Scientist: The target is peptide methionine sulfoxide reductase from Croceibacter, with this sequence: MQLKQLIDSIPKGFSKTVYKSQTYSLIKTTYNTGDSIKIFAEELGGTDVISANIYSLNSNYILKPCEMPKQKVLNFLNHKQDF

The starting minibinder is: MSKLQRQVLNVLRSLAREYGASEKQRKILFANGPEVMRLLREFEEAKRSGASDEKLGEITERIFDALLEPVKGDAKLRKVVEDAMARIIQLLDQ

Computed backbone of the complex, before any changes:
Amino acid sequence: MQLKQLIDSIPKGFSKTVYKSQTYSLIKTTYNTGDSIKIFAEELGGTDVISANIYSLNSNYILKPCEMPKQKVLNFLNHKQDF
Amino acid sequence: MSKLQRQVLNVLRSLAREYGASEKQRKILFANGPEVMRLLREFEEAKRSGASDEKLGEITERIFDALLEPVKGDAKLRKVVEDAMARIIQLLDQ
């Protein structure tokens, strides 16, 4: 699935999702009329964290993970199950 | 120096000052300066030539990688670059 579709499907603000059978809190923050996006997810009752910035240039999203591998963030985005 | 190159330098200097970066930290922040300036010129040339949004995005990602590489071991400088990238994307989108 294209990165843009995955990010755009996340509601702004706070939500919950399931990933690897664990519930995660998920916060999507948008800046500068959507040109910059922050995704922060946290495993409830655990220690796992997903954190990344997304920058939008025209129709292209550029993913920059926060101190973690890009693939970790992409796995979360591709395999989370929304309620 | 092009207008874009000057604007990007000004953003970095302003944020470095705002975060209280030391002289040593400023040297680290600008360690890839020549590469960043070259990539900004490449972006401008590609845009002038009518390059696709995908191509412009690829150049932008290389600019961001060049900014991030020298600061990956310094939490303050990483925040400077992250804030800078948010401002830079607006400059590129004009």

All structures and changes in binding here are computer predictions, not laboratory measurements.

What happens when binder methionine 85 goes to tryptophan?

Colleague: Predicted affinity is much lower. Met85, on helix 4, lies against the target's Tyr55, and with tryptophan there is no reliable placement of the binder. The rigid double ring may be too large for that space. The starting design remains the reference.

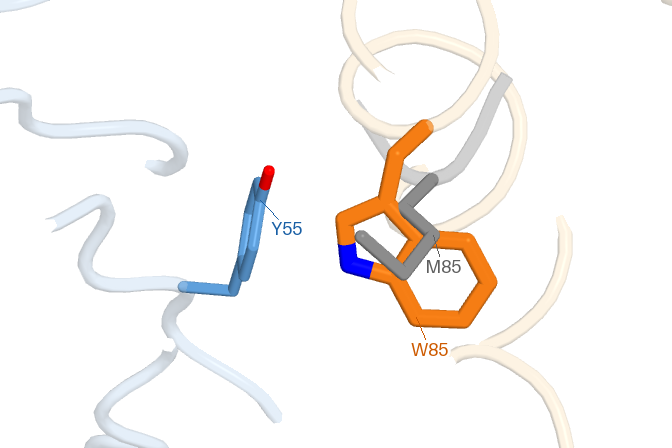
Methionine 85 to tryptophan beside target Tyr55, with the old side chain gray, the new one orange and target residues blue. Throughout, dashed lines are the polar contacts of just the one model drawn; only those that persist from model to model count as bonds in the text.

Scientist: And phenylalanine 64 to isoleucine, on helix 3?

Colleague: That is predicted to impair binding severely. Phe64 also rests on target Tyr55, and the mutant gives no trustworthy complex. A shorter, branched side chain probably cannot replace the broad aromatic surface.

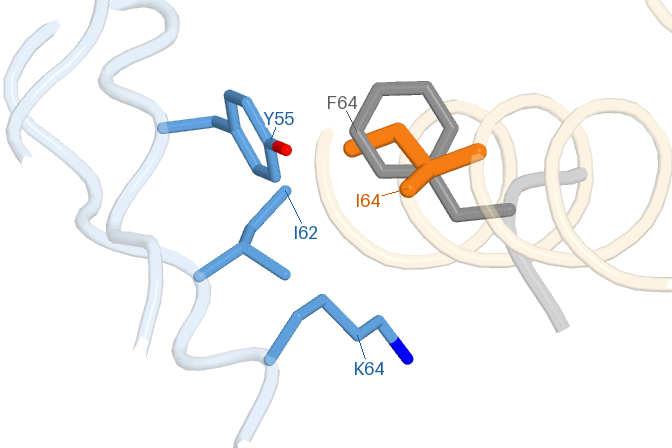
Phenylalanine 64 to isoleucine, with target Tyr55, Ile62 and Lys64.

Scientist: What about glutamate 61 to tyrosine?

Colleague: It is predicted to be very harmful. Glu61, on helix 3, touches the target's Ile62 and Lys64 and forms salt bridges with its Lys64 and Lys70. Tyrosine removes the charge and adds bulk. Either could matter, but the modelled complex is too uncertain to show new contacts.

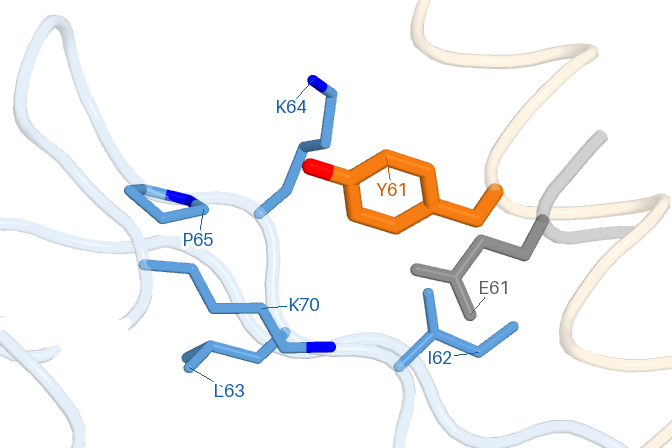
Glutamate 61 to tyrosine, with target Ile62, Leu63, Lys64, Pro65 and Lys70.

Scientist: How does glutamate 61 to leucine fare?

Colleague: Predicted affinity is again far lower, with no dependable binding arrangement. Leucine could in principle suit target Ile62, but it offers the two target lysines neither a charge nor a hydrogen bond, which may be the trouble.

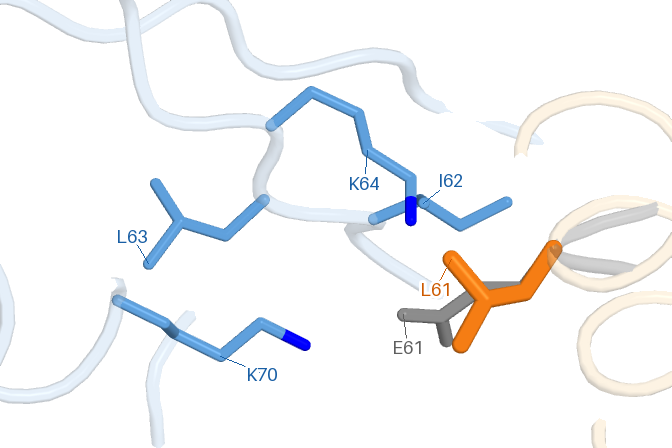
Glutamate 61 to leucine, laid onto the reference pose, with target Ile62, Leu63, Lys64 and Lys70.

Scientist: What does glutamate 54 to lysine do?

Colleague: It is predicted to be harmless, with no real gain, so the reference stays. Both side chains only graze target Asn60 from helix 3, which probably explains why even reversing the charge matters little.

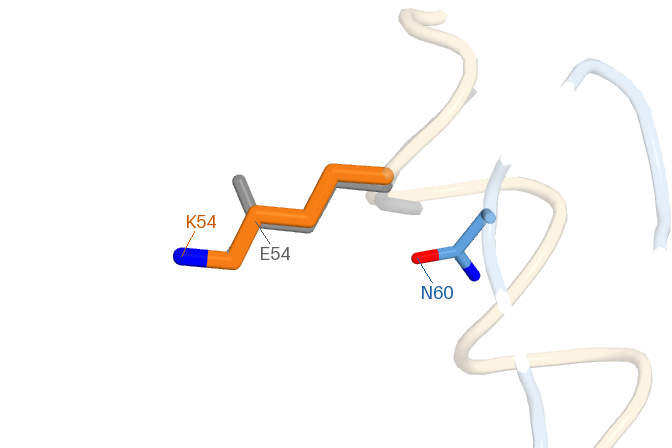
Glutamate 54 to lysine, near target Asn60.

Scientist: Suppose we change methionine 85 to tyrosine?

Colleague: Binding is predicted to suffer greatly. As with tryptophan, the binder cannot be placed with confidence. Both results suggest that the spot beside target Tyr55 accommodates a slim, flexible chain better than a large ring.

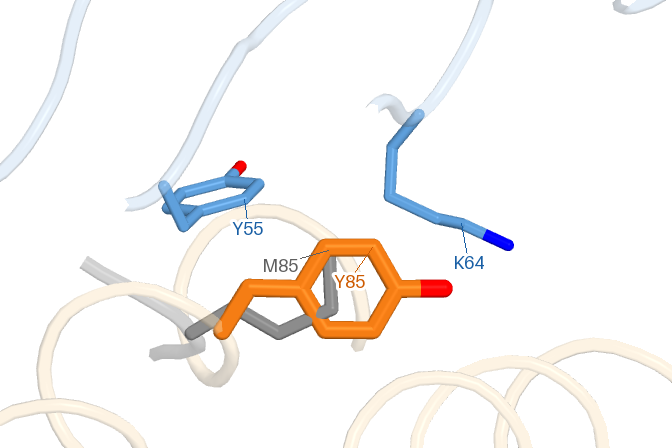
Methionine 85 to tyrosine, with target Tyr55 and Lys64.

Scientist: And glutamate 61 to asparagine?

Colleague: Predicted affinity is about the same, and the reference keeps glutamate. Asn61 gives up both salt bridges, but still touches target Ile62 and hydrogen bonds to target Lys64. Elsewhere, binder Phe64 gains contact with that lysine, and binder Ala86 makes a backbone hydrogen bond to target Asn32. Set beside leucine and tyrosine, this suggests that a compact polar group can serve here without a charge.

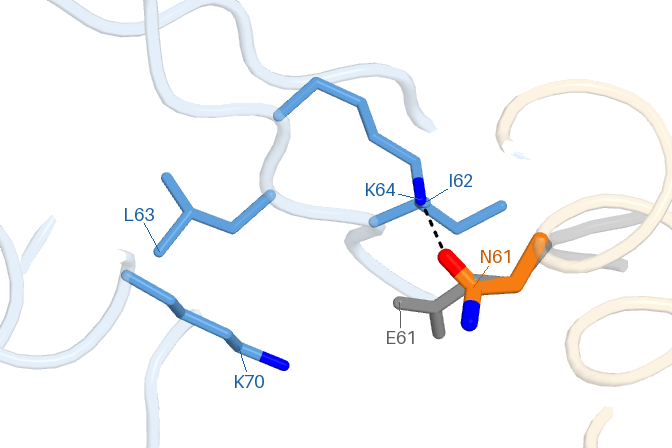
Glutamate 61 to asparagine, with target Ile62, Leu63, Lys64 and Lys70.

Scientist: What comes of aspartate 93 to asparagine, on helix 4?

Colleague: Predicted affinity is much higher, and this mutant becomes the reference. Asp93 touches target Leu57 but holds its negative charge close to target Asp35. Asn93 keeps the leucine contact and hydrogen bonds to the target backbone at Ser56 and Asn58, while binder Ile89 now reaches Asp35. The likely benefit is twofold: the amide removes a repulsion and supplies a hydrogen bond donor, with almost no change in size.

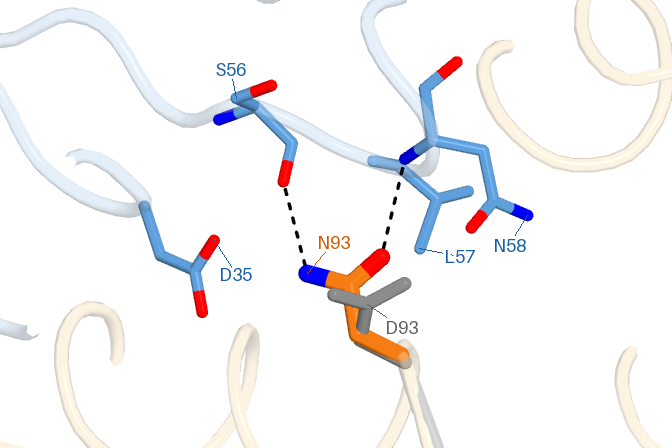
Aspartate 93 to asparagine, with target Asp35, Ser56, Leu57 and Asn58.

Scientist: How about leucine 68 to glutamate?

Colleague: That is predicted to improve binding, so it joins Asn93 in the reference. Leu68, on helix 3, leans against target Lys64, whereas Glu68 forms a salt bridge with it. Binder Phe64 also comes against this lysine, while binder Glu61 loses both its packing and its salt bridge there. The lysine thus changes partners, and the new arrangement appears to suit it better.

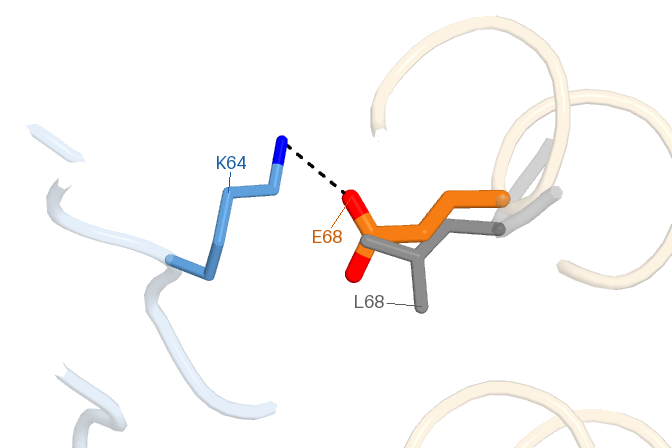
Leucine 68 to glutamate, beside target Lys64.

Scientist: What if aspartate 65 to glutamate comes with glutamate 82 to methionine?

Colleague: The pair is predicted to be harmful and is not kept. On helix 3, Asp65 has a salt bridge to target Lys64, which the longer Glu65 hardly contacts. On helix 4, Glu82 hydrogen bonds to the target's Asn53, while Met82 only rests against it. Binder Met85 gains contact with target Lys64, but binder Glu61 loses its bridge to target Lys70. Lost polar pairings plausibly explain the decline, though neither substitution can be blamed alone.

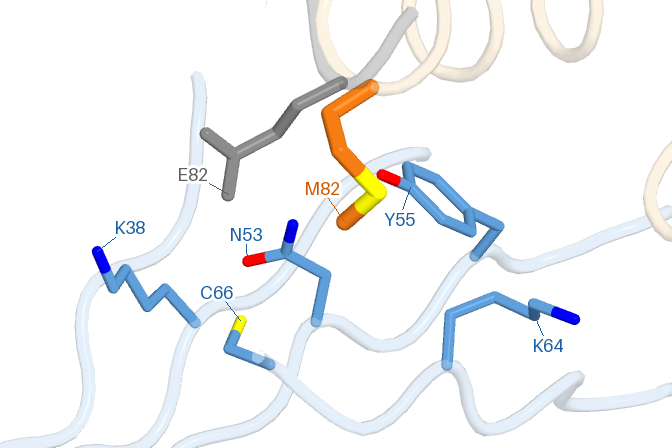
Glutamate 82 to methionine, with target Lys38, Asn53, Tyr55, Lys64 and Cys66.

Scientist: And the binder's aspartate 53 to asparagine?

Colleague: Predicted binding is essentially unchanged, and so is the reference. Either residue sits against target Asn58 from helix 3. Binder Arg78 picks up packing with target Glu67, and binder Glu82 with target Asn53, without evident benefit.

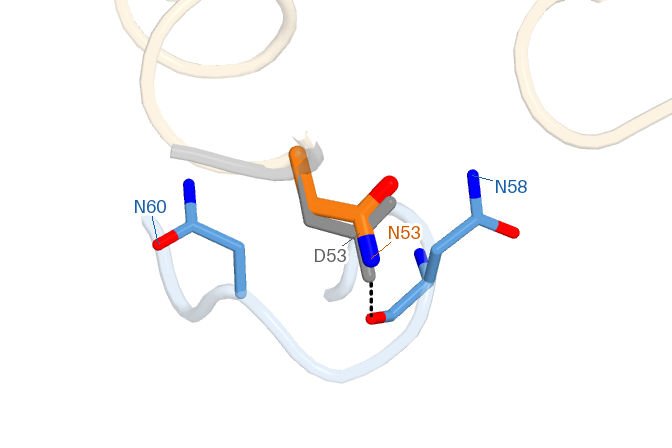
Aspartate 53 to asparagine, with target Asn58 and Asn60.

Scientist: What about aspartate 53 to serine together with leucine 92 to arginine?

Colleague: Predicted affinity is far lower, so both are dropped. Ser53 only brushes target Asn58 and Asn60, and position 92, on helix 4, scarcely reaches target Leu57 before or after. Binder Ile89 loses contact with target Ser56 and Leu57, although binder Arg78, Glu82 and Gln90 gain contacts elsewhere. Looser packing along that stretch of the target may contribute, but the contacts do not reveal which substitution causes so large a fall.

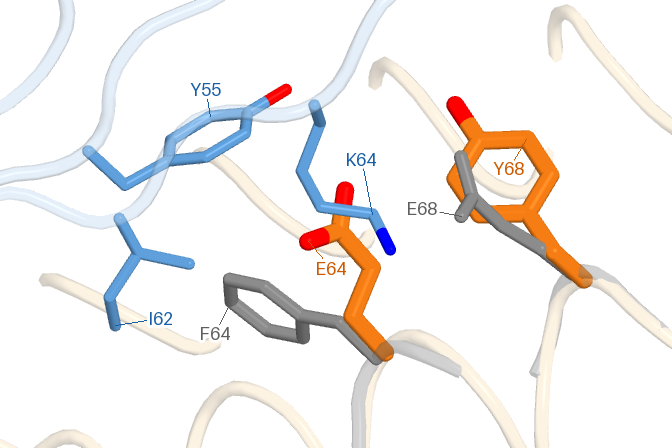
Phenylalanine 64 to glutamate and glutamate 68 to tyrosine, laid onto the reference pose, with target Tyr55, Ile62 and Lys64.

Scientist: One mutant comes just before that serine and arginine pair, on the same reference: phenylalanine 64 to glutamate with glutamate 68 to tyrosine. How does it fare?

Colleague: It is predicted to impair binding severely and is not kept either. It removes the ring that meets target Tyr55 and Lys64, along with Glu68's salt bridge to that lysine, and no credible complex emerges. The isoleucine mutant makes the loss of Phe64 a suspect, but the two effects are not separated here.

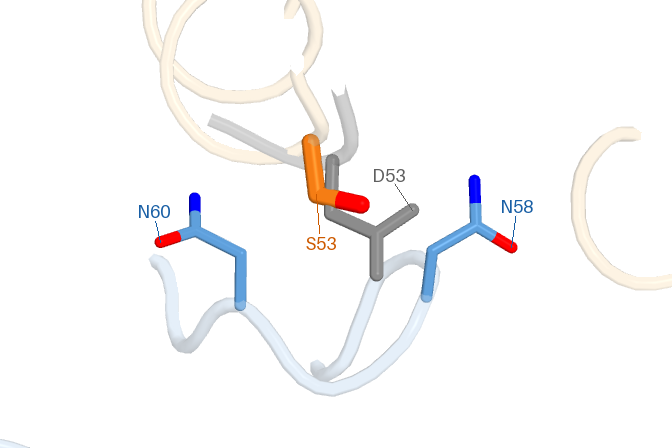
Aspartate 53 to serine, with target Asn58 and Asn60.

Scientist: What happens with aspartate 53 to asparagine plus glycine 57 to alanine?

Colleague: Together they are predicted to be helpful, and both enter the reference. Binder Asn53 lies against target Asn58 as the aspartate does. Gly57, on helix 3, only skims the target's Leu57, Asn60 and Ile62, whereas alanine's methyl group settles onto Ile62. Since the asparagine alone makes little difference, the gain probably comes from alanine filling a small gap, perhaps also steadying the helix.

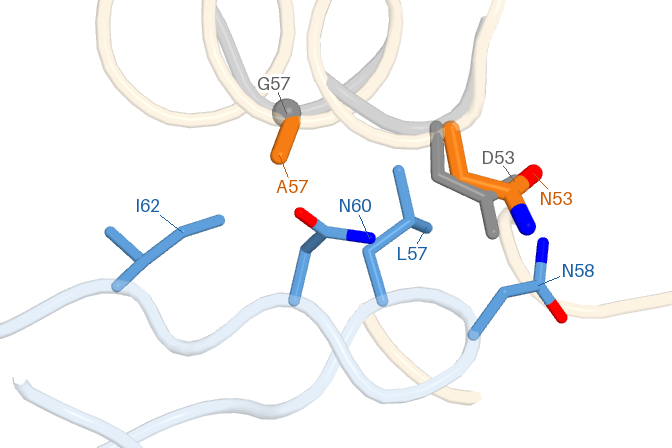
Aspartate 53 to asparagine and glycine 57 to alanine, with target Leu57, Asn58, Asn60 and Ile62.

Scientist: And asparagine 93 to histidine?

Colleague: Predicted affinity is lower, so Asn93 stays. His93 keeps the contact with target Leu57 and the hydrogen bond to the Ser56 backbone, and adds one to target Asp35. However, the bond to the target's Asn58 backbone disappears, as does binder Ile89's contact with Asp35. The ring seems to fit this site less well than the smaller amide.

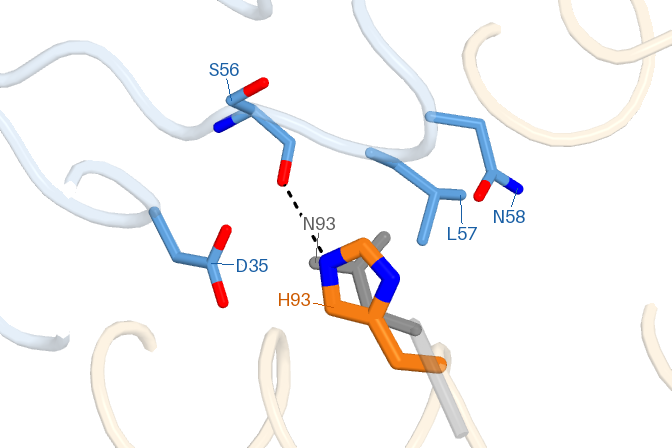
Asparagine 93 to histidine, with target Asp35, Ser56, Leu57 and Asn58.

Scientist: What does glutamate 61 to phenylalanine do?

Colleague: It is predicted to be very harmful, and Glu61 is retained. Phe61 touches target Ile62 and Lys64 but cannot form the salt bridge to target Lys70. Binder Phe64 loses its contact with Lys64, while binder Asn53 gains a hydrogen bond to target Asn58. As with tyrosine and leucine, a largely hydrophobic side chain appears ill suited beside these lysines.

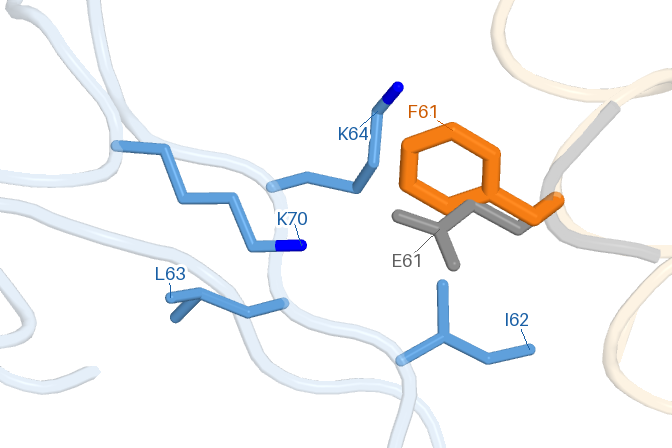
Glutamate 61 to phenylalanine, with target Ile62, Leu63, Lys64 and Lys70.

Scientist: Which design is best overall?

Colleague: The one combining aspartate 53 to asparagine, glycine 57 to alanine, leucine 68 to glutamate and aspartate 93 to asparagine. Its predicted affinity is much higher than the starting design's, and its interface is modelled with confidence. Its sequence is: MSKLQRQVLNVLRSLAREYGASEKQRKILFANGPEVMRLLREFEEAKRSGASNEKLAEITERIFDALEEPVKGDAKLRKVVEDAMARIIQLLNQ

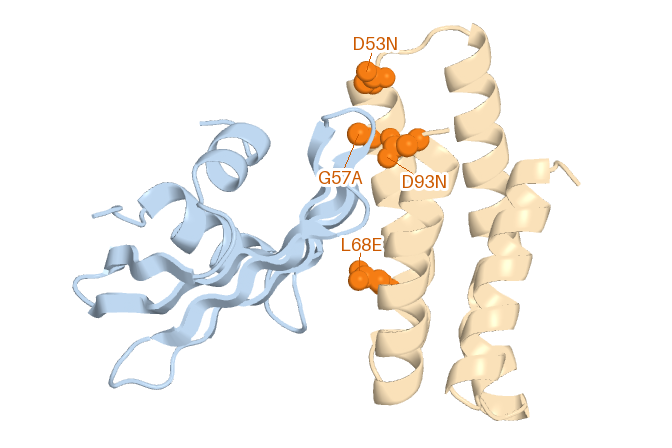
The whole final complex, with the target pale blue, the binder pale orange and the side chains that differ from the start as orange spheres.

Scientist: So what does this target want from a binder?

Colleague: The predictions favor closely fitted hydrophobic side chains on helices 3 and 4. Binder Phe64, Met85 and Ile89 gather on target Tyr55, with an aromatic ring preferred at 64 and a flexible chain at 85. Binder Ala57 and Thr60 cover target Ile62, and Phe43, from helix 2, meets target Leu57.

Around that core, they favor matched polar partners: binder Asp65 and Glu68 for target Lys64, Glu61 for target Lys70, Arg78 for target Glu67, and Glu82 for target Asn53. At binder position 93, a small neutral amide that bonds to the target backbone does best.

They argue against a negative charge beside target Asp35, large rings at binder position 85, hydrophobic or aromatic residues at 61, and giving up Phe64. Charge appears to matter little at binder positions 53 and 54.